Designing a minibinder against a DUF4157 domain

The surface this binder covers, on a DUF4157 domain-containing protein from Actinomycetes, combines helices rich in leucine and phenylalanine with neighbouring strands and loops that carry several arginines. Nothing here has been tested at the bench: the structures and the effects on binding all come from a model.

The target sequence is: MVFRPVFRRNLESHEASIAREVFGDALDISALSLAEGGLLGSFGVARTLPRLVTFPKGVLTTPQHQARYERWLVHELTHAYQYQHGRSVLSLLPTAIAGFFAKGLYDYGGAEGLRGKTFGDFNTEQQANIVADYYYLSRYEPSRDLSAYEPYISHVRAGG

The starting binder, 63 residues long, is: QKVFIFFFFAFSYLLRLQKKYEKAVEDGDDDDDEDELEEELLEAVDKAVFYSFIAFFFYFFFP

Computed backbone of the complex, before any changes:
């Protein structure tokens, strides 16, 4: 059905390793599924519900640029983390609408934007980009100074 | 006015589904029932966002 996922699976071992590397024990992945499709998936939109991360069709079932996929996965897993730590599903509608019209408003400003702030100072999409960028940079740019990100990642790993 | 009424009903529907999902998890329903409720919730969220965009488009471009 165009309104339901057309493919669904659990995290593979390498995906689980990424989740453990980034979130430690702060994200419970045992109940998570990855899926493709649905109505918004037909328009290239990924979205995450508390136990279900849904990508556009083809993202899981066809070859992808690995670094891009991994960053995207961490972004969506951060939404699962947010639900496990107090975010309401009811916030999805206004966030999705705002993101559809104004993606630039979710830019956290890179390492400079992080200085002097805390994780809670950023909205849910900025938070996901911070964590996804941390993973991407730590994995694919290992000489990069990530000191600006470390307080944010420590906050996430602490469940907080 | 139609956009605000749509958001109210979409929000109310999502709230009812969320409560149904939480009850199914609390009662220890099997994984198939939980998966079905999650997919129903996904469909509802997708529809709410999609129709909100359509309603917004018509409100601003075809008053």
């Amino acid at each position: 059905m165009v309104f339901r996922p057309v493919f669904r699976r659990n995290l593979e071992s390498h995906e689980a390793s990424i989740a453990r590397e980034v979130f430690g024990d702060a994200l419970d992945i045992s109940a998570l599924s990855l899926a493709e499709g649905g109505l918004l998936g037909s328009f290239g939109v990924a979205r995450t519900l508390p136990r279900l991360v849904t990508f556009p069709k083809g993202v899981l079932t066809t070859p992808q640029h690995q670094a891009r996929y991994e960053r995207w996965l961490v972004h969506e897993l951060t939404h699962a983390y947010q639900y496990q730590h107090g975010r309401s599903v009811l916030s999805l509608l206004p966030t999705a609408i705002a993101g559809f019209f104004a993606k630039g408003l979710y830019d956290y400003g890179g390492a400079e934007g992080l200085r002097g702030k805390t994780f809670g100072d950023f909205n849910t999409e900025q938070q996901a980009n911070i964590v996804a960028d941390y993973y991407y940079l730590s994995r694919y740019e290992p000489s990069r100074d990530l000191s600006a990100y470390e307080p944010y990642i420590s906050h996430v790993r602490a469940g907080g | 006015q139609k956009v605000f009424i749509f958001f109210f009903f979409a929000f109310s529907y999502l709230l009812r589904l969320q409560k149904k999902y939480e009850k199914a998890v609390e009662d220890g329903d099997d994984d198939d029932d939980e998966d079905e409720l999650e997919e129903e919730l996904l469909e509802a969220v997708d529809k709410a966002v999609f129709y909100s965009f359509i309603a917004f488009f018509f409100y601003f471009f075809f008053p």

The binder meets the target with two helices, mostly the second. Each mutant is built on the running best and compared with it.

If the binder's alanine 48 were changed to leucine and phenylalanine 53 to aspartate, would predicted binding suffer? Yes, and the starting design stays the running best. In the second helix, Ala48 rests against the target's Leu93 and Phe53 against its Phe100. The mutant has no reliable modelled placement, so its contacts are unknown. Leucine may crowd a close fit, or aspartate may put charge on a greasy surface; the pair cannot tell us which.

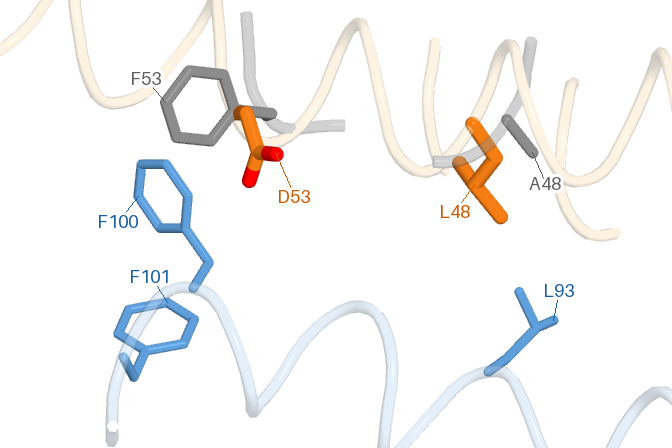
Phenylalanine 53 to aspartate and alanine 48 to leucine beside the target's Leu93, Phe100 and Phe101, with old side chains gray, new ones orange and target residues blue. Each close-up shows one of several predicted models, with close polar atoms joined by dashes; a bond that most other predictions lack is treated as absent in the text.

Is predicted binding gained or reduced with leucine 14 to phenylalanine? Gained, by a wide margin, and this mutant becomes the running best. From the binder's first helix, Leu14 only grazes the target's Leu90 and Leu93, whereas the ring settles against both, probably filling a hydrophobic gap. Nearby, the binder's Phe11 shifts from the target's Leu90 to Leu93, its Leu15 slips off Leu90, and its Tyr21 and Glu22 reach the target's Val89.

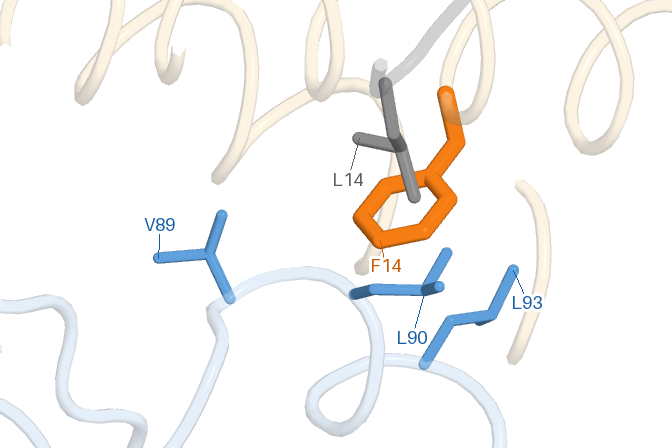
Leucine 14 to phenylalanine, with the target's Val89, Leu90 and Leu93.

Does valine 45 to phenylalanine raise, lower or preserve predicted binding? It lowers it, and the valine stays. In the binder's second helix, Val45 touches the target's Leu92; the ring adds Leu40, Arg47, Leu93 and Ala96. However, the binder's Phe14, Glu38 and Val49 lose contact with the target's Leu90, Pro50 and Ala96 respectively, suggesting that the bulk displaces its neighbours.

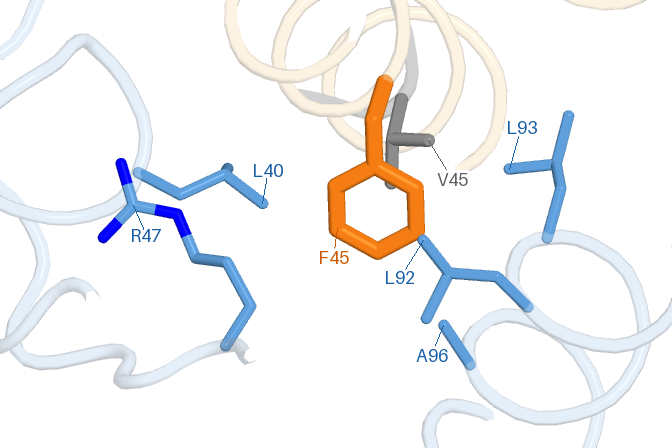
Valine 45 to phenylalanine, with the target's Leu40, Arg47, Leu92, Leu93 and Ala96.

If tyrosine 21 were changed to tryptophan, would binding be expected to suffer? Yes, severely, so tyrosine is kept. This first-helix residue touches the target's Pro50 and Val89, and tryptophan retains only Pro50. Despite small gains elsewhere, the binder's Glu22, Asp31 and Glu38 come away from the target's Val89, Arg51 and Pro50 respectively. The double ring seems to fit this junction poorly.

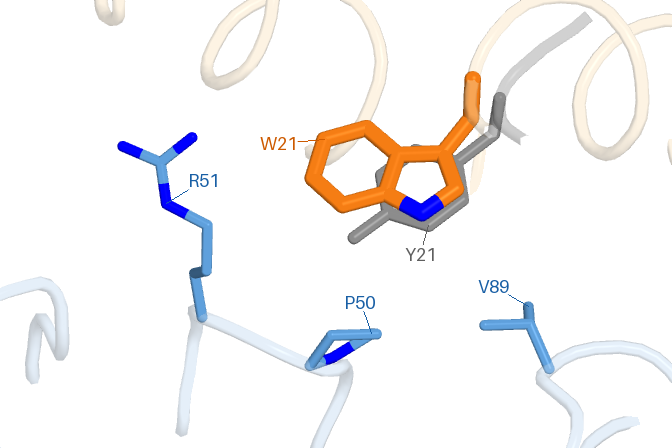
Tyrosine 21 to tryptophan, with the target's Pro50, Arg51 and Val89.

Is computed binding gained or reduced with glutamate 36 to proline and aspartate 46 to phenylalanine? Greatly reduced, and neither is kept. In the second helix, Glu36 forms a salt bridge with the target's Arg4, while Asp46 forms one with its Arg47 and hydrogen bonds to the backbone of its Leu39 and Leu40. The mutant cannot be placed with confidence. Neither new side chain can make those bonds, and proline may also distort the helix.

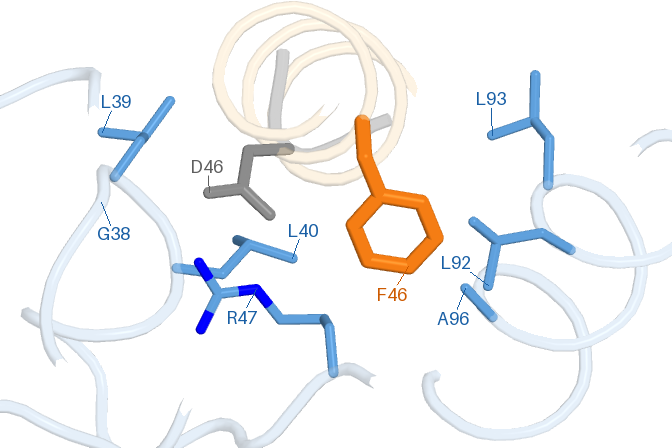
Aspartate 46 to phenylalanine, laid onto the earlier design's pose, with target residues including Leu39, Leu40 and Arg47.

Do glutamate 34 to isoleucine and phenylalanine 53 to isoleucine together raise, lower or preserve predicted binding? They raise it, giving a new running best. In the second helix, position 34 trades a salt bridge to the target's Arg51 for packing against it. Position 53 keeps the target's Phe100 but gives up Phe101, and the binder's Glu22 leaves the target's Val89. These contacts do not explain the gain, and neither mutation can be credited alone.

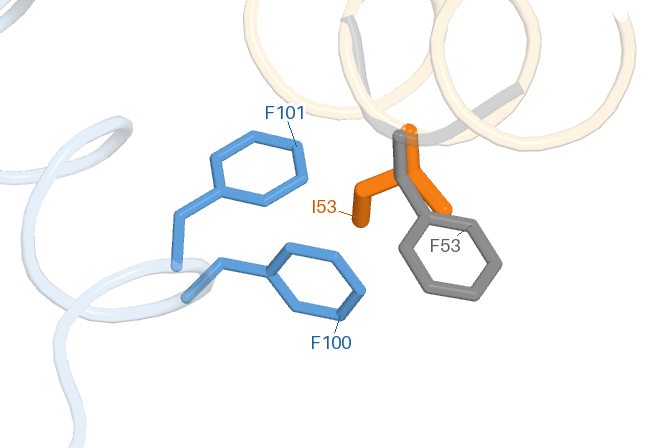
Phenylalanine 53 to isoleucine, with the target's Phe100 and Phe101.

If lysine 47 became phenylalanine and phenylalanine 56 became tyrosine, would predicted binding suffer? No, it would hold about steady, so the running best stands. Along the second helix, the new ring at 47 keeps lysine's contact with the target's Phe3 and adds Leu39, while position 56 stays on the target's Phe101. The binder's Leu42 loses the target's Pro5, perhaps offsetting the added packing.

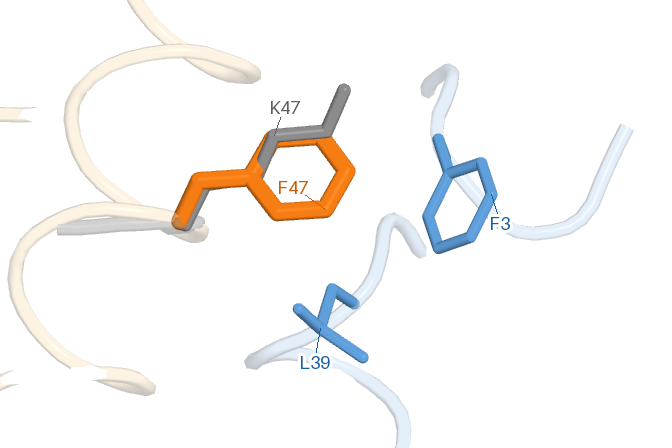
Lysine 47 to phenylalanine, with the target's Phe3 and Leu39.

Is modelled binding gained or reduced with phenylalanine 56 to tyrosine alone? Neither; it is essentially unchanged, and the mutation is left behind. Both rings lie against the target's Phe101, and the hydroxyl finds no partner. This suggests that the mutation at 47 in the previous mutant is also roughly neutral.

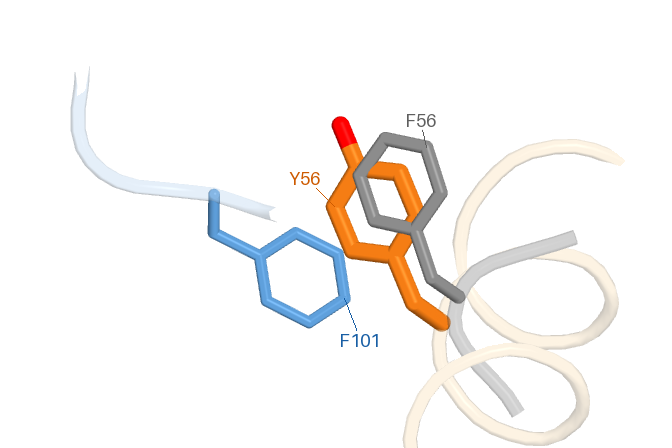
Phenylalanine 56 to tyrosine, with the target's Phe101.

Do glutamine 18 to arginine and aspartate 46 to alanine raise, lower or preserve expected binding? They lower it sharply and are discarded. Gln18, in the first helix, lies on the target's Val89 and Leu90, where a charge may be unwelcome. Alanine cannot reproduce Asp46's bonds to the target's Arg47 and nearby backbone. No dependable complex emerges, and either mutation could be responsible.

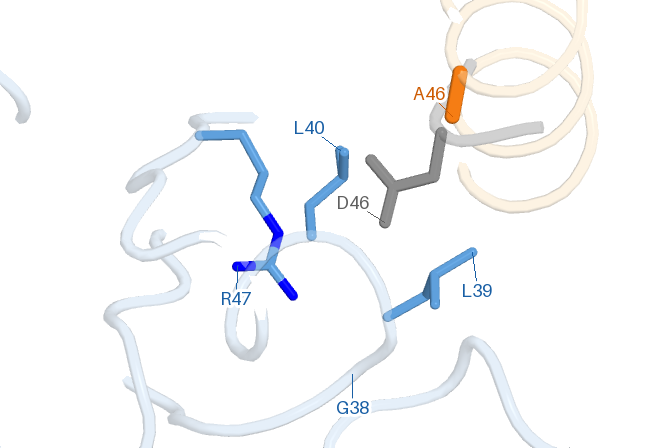
Aspartate 46 to alanine, with the target's Gly38, Leu39, Leu40 and Arg47.

If leucine 15 were changed to phenylalanine, would computed binding suffer? No, it would stay about level, and leucine remains. This first-helix residue goes from brushing the target's Leu90 to resting on it, and the binder's Phe11 and Glu22 pick up the target's Ile97 and Val89. But the binder's Phe14 loses Leu90, so the adjacent rings may simply be trading a contact.

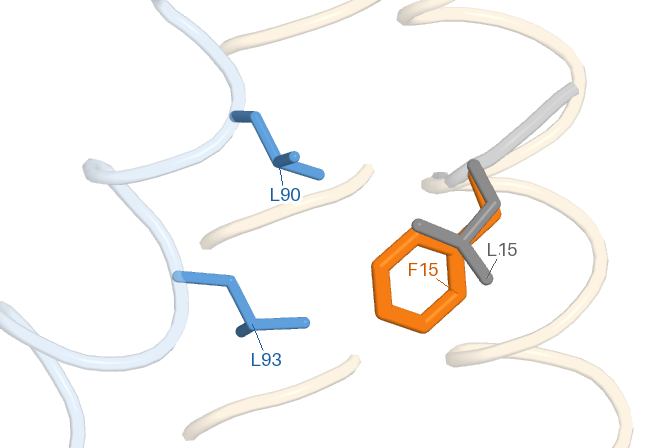
Leucine 15 to phenylalanine, with the target's Leu90 and Leu93.

Is predicted binding gained or reduced with phenylalanine 14 to tyrosine and alanine 48 to phenylalanine? Reduced, so neither goes forward. Tyr14 keeps the target's Leu93 and hydrogen bonds to its Val89 backbone, but loses Leu90. Phe48 extends from the target's Leu93 to Ile97. Both mutants that enlarge position 48 fare worse, hinting at limited room, although each carries another mutation.

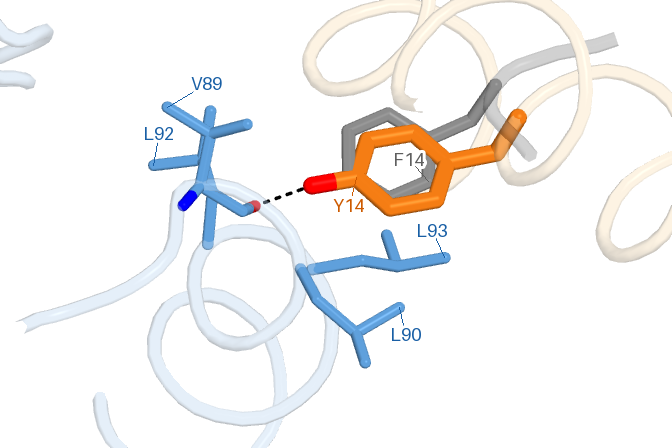
Phenylalanine 14 to tyrosine, with the target's Val89, Leu90, Leu92 and Leu93.

Do phenylalanine 11 to alanine and glutamate 40 to glutamine raise, lower or preserve modelled binding? They raise it, and this mutant is now the running best. Shortening position 11, in the first helix, nearly removes its contact with the target's Leu93, while position 40, in the second, only skims the target's Arg4 before and after. The binder's Val45 now reaches Leu93, and its Phe14 moves from the target's Leu90 to Val89. Relief of crowding is plausible, but the mutations are not tested separately.

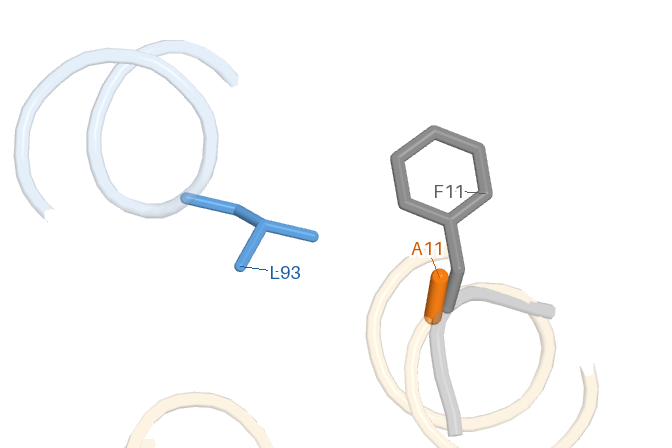
Phenylalanine 11 to alanine, with the target's Leu93.

If leucine 42 became valine and valine 49 became phenylalanine, would predicted binding suffer? Yes, heavily, and both are dropped. In the second helix, the shorter Val42 keeps the target's Arg47, Leu49 and Thr54 but misses Pro5. Phe49 keeps the target's Ala96 and Phe100 and swaps Leu40 for Ile97. The binder's Ile53 gains a contact, but its Phe7, Phe14 and Glu39 lose theirs with the target's Ile97, Val89 and Arg4. A gap at one position, excess bulk at the other, or both may unsettle the fit.

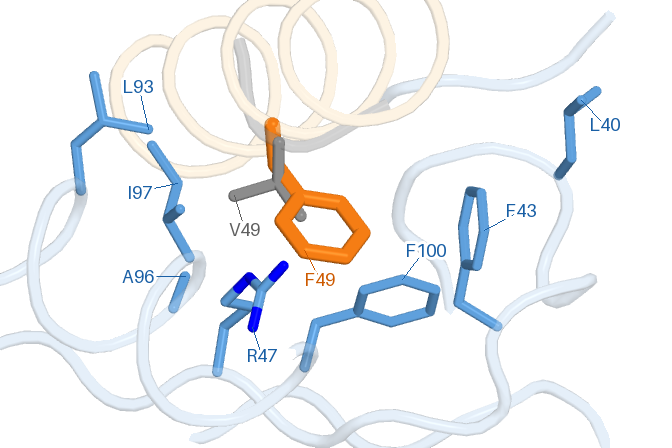
Valine 49 to phenylalanine, with target residues including Leu40, Ala96, Ile97 and Phe100.

Is computed binding gained or reduced with valine 45 to phenylalanine on the current running best? Reduced again, so valine stays. Beyond valine's contacts with the target's Leu92 and Leu93, the ring reaches Leu40, Arg47 and Ala96. Yet the binder's Val49 loses the target's Ala96 and Phe100, and its Phe14 loses Val89. The same result in two backgrounds supports the idea that the ring is too large here.

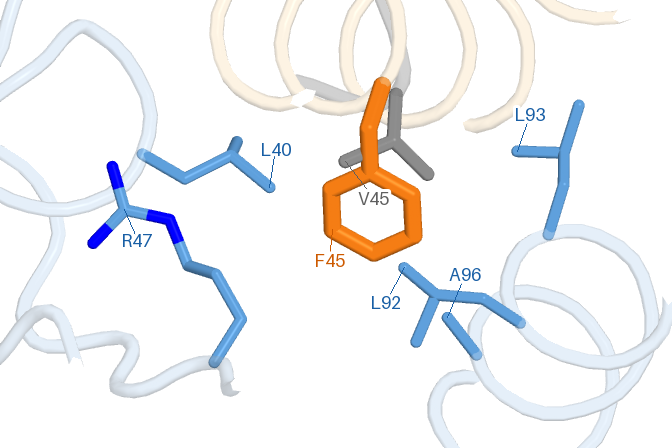
Valine 45 to phenylalanine, with the target's Leu40, Arg47, Leu92, Leu93 and Ala96.

Do glutamine 18 to alanine and phenylalanine 56 to tyrosine raise, lower or preserve predicted binding? They roughly preserve it, leaving the running best in place. Ala18 keeps the target's Leu90 but not Val89, which the binder's Glu22 picks up, while its Phe14 shifts from Val89 to the target's Leu92. Tyr56 stays on the target's Phe101. Since that mutation is neutral alone, glutamine at 18 appears dispensable.

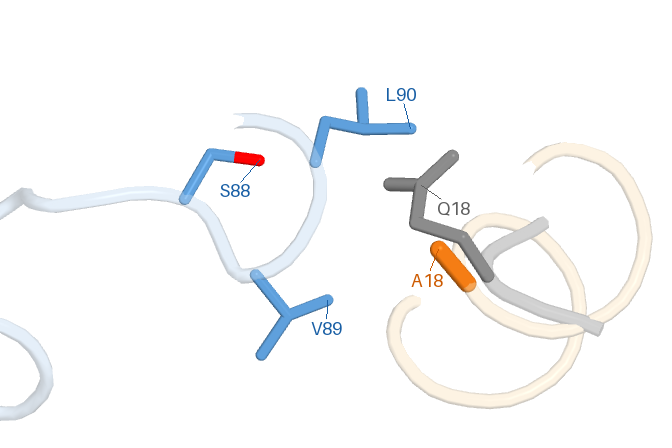
Glutamine 18 to alanine, with the target's Ser88, Val89 and Leu90.

If leucine 15 became aspartate and glutamate 38 became arginine, would binding be expected to suffer? Yes, badly, and neither is adopted. Leu15 makes only glancing contact with the target's Leu90. Glu38, in the second helix, nestles against the target's Leu49, Pro50 and Arg51 and hydrogen bonds to the backbone of Arg51 and Leu52. The model finds no trustworthy arrangement for the mutant. Reversing a charge beside an arginine is a likely cause, though aspartate near a leucine could contribute.

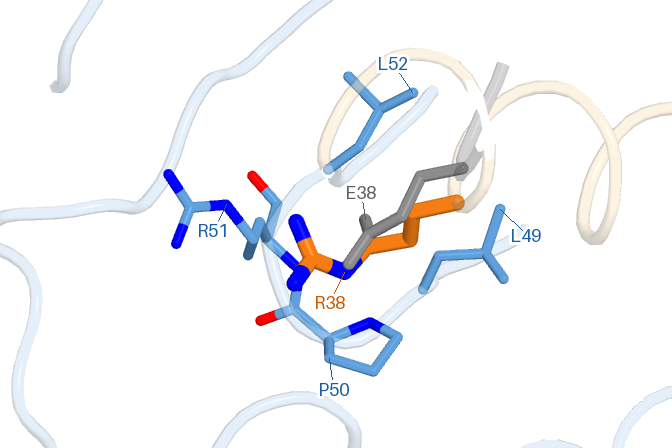
Glutamate 38 to arginine, laid onto the earlier design's pose, with the target's Leu49, Pro50, Arg51 and Leu52.

Is predicted binding gained or reduced with glutamine 40 to aspartate and aspartate 46 to tryptophan? Much reduced, and the running best holds. Asp40 turns a faint contact with the target's Arg4 into a salt bridge. Trp46 spreads over the target's Phe3, Ser42, Phe43, Val45, Arg47 and Phe100, but forfeits the salt bridge to Arg47 and the backbone hydrogen bonds. Other contacts reshuffle, with the binder's Leu42 leaving the target's Thr54. Every mutant lacking Asp46 fares far worse, which suggests its polar bonds matter, though it is never changed alone.

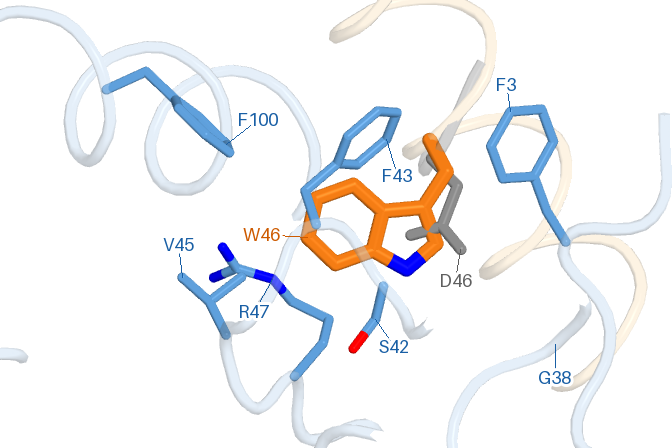
Aspartate 46 to tryptophan, with target residues including Phe3, Phe43, Arg47 and Phe100.

The best design overall carries leucine 14 to phenylalanine, glutamate 34 to isoleucine, phenylalanine 53 to isoleucine, phenylalanine 11 to alanine and glutamate 40 to glutamine. Its interface is modelled with confidence, and it is predicted to bind far better than the start.

Its sequence is: QKVFIFFFFAASYFLRLQKKYEKAVEDGDDDDDIDELEEQLLEAVDKAVFYSIIAFFFYFFFP

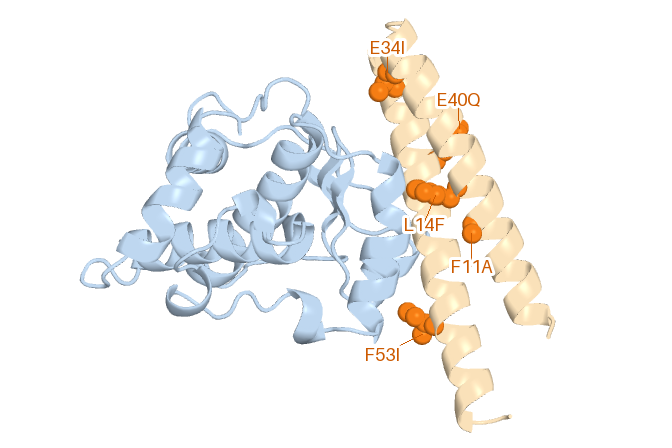
The whole final complex, with the target pale blue, the binder pale orange and side chains that differ from the start as orange spheres.

Against the target's helical face, from Val89 to Phe101, the predictions favor hydrophobic side chains of matched size. On the binder, that means phenylalanine at 14, valine at 45 and either phenylalanine or tyrosine at 56. Paired mutations point less directly to alanine at 11 and 48, valine at 49 and isoleucine at 53. Where that face meets the target's loop and strands, they favor the binder's Tyr21 and probably its Leu42.

Toward the target's arginines, the predictions favor keeping the binder's Asp46 and Glu38, which also hydrogen bond to target backbone, while its Asp31, Asp35, Glu36, Glu39 and Glu43 supply further salt bridges. Not every acid seems necessary, since those at 34 and 40 are gone from the best design. The predictions argue against phenylalanine at 45 and tryptophan at 21 and, less directly, against replacing Asp46 or Glu38, enlarging positions 48 or 49, or putting charge on the hydrophobic face.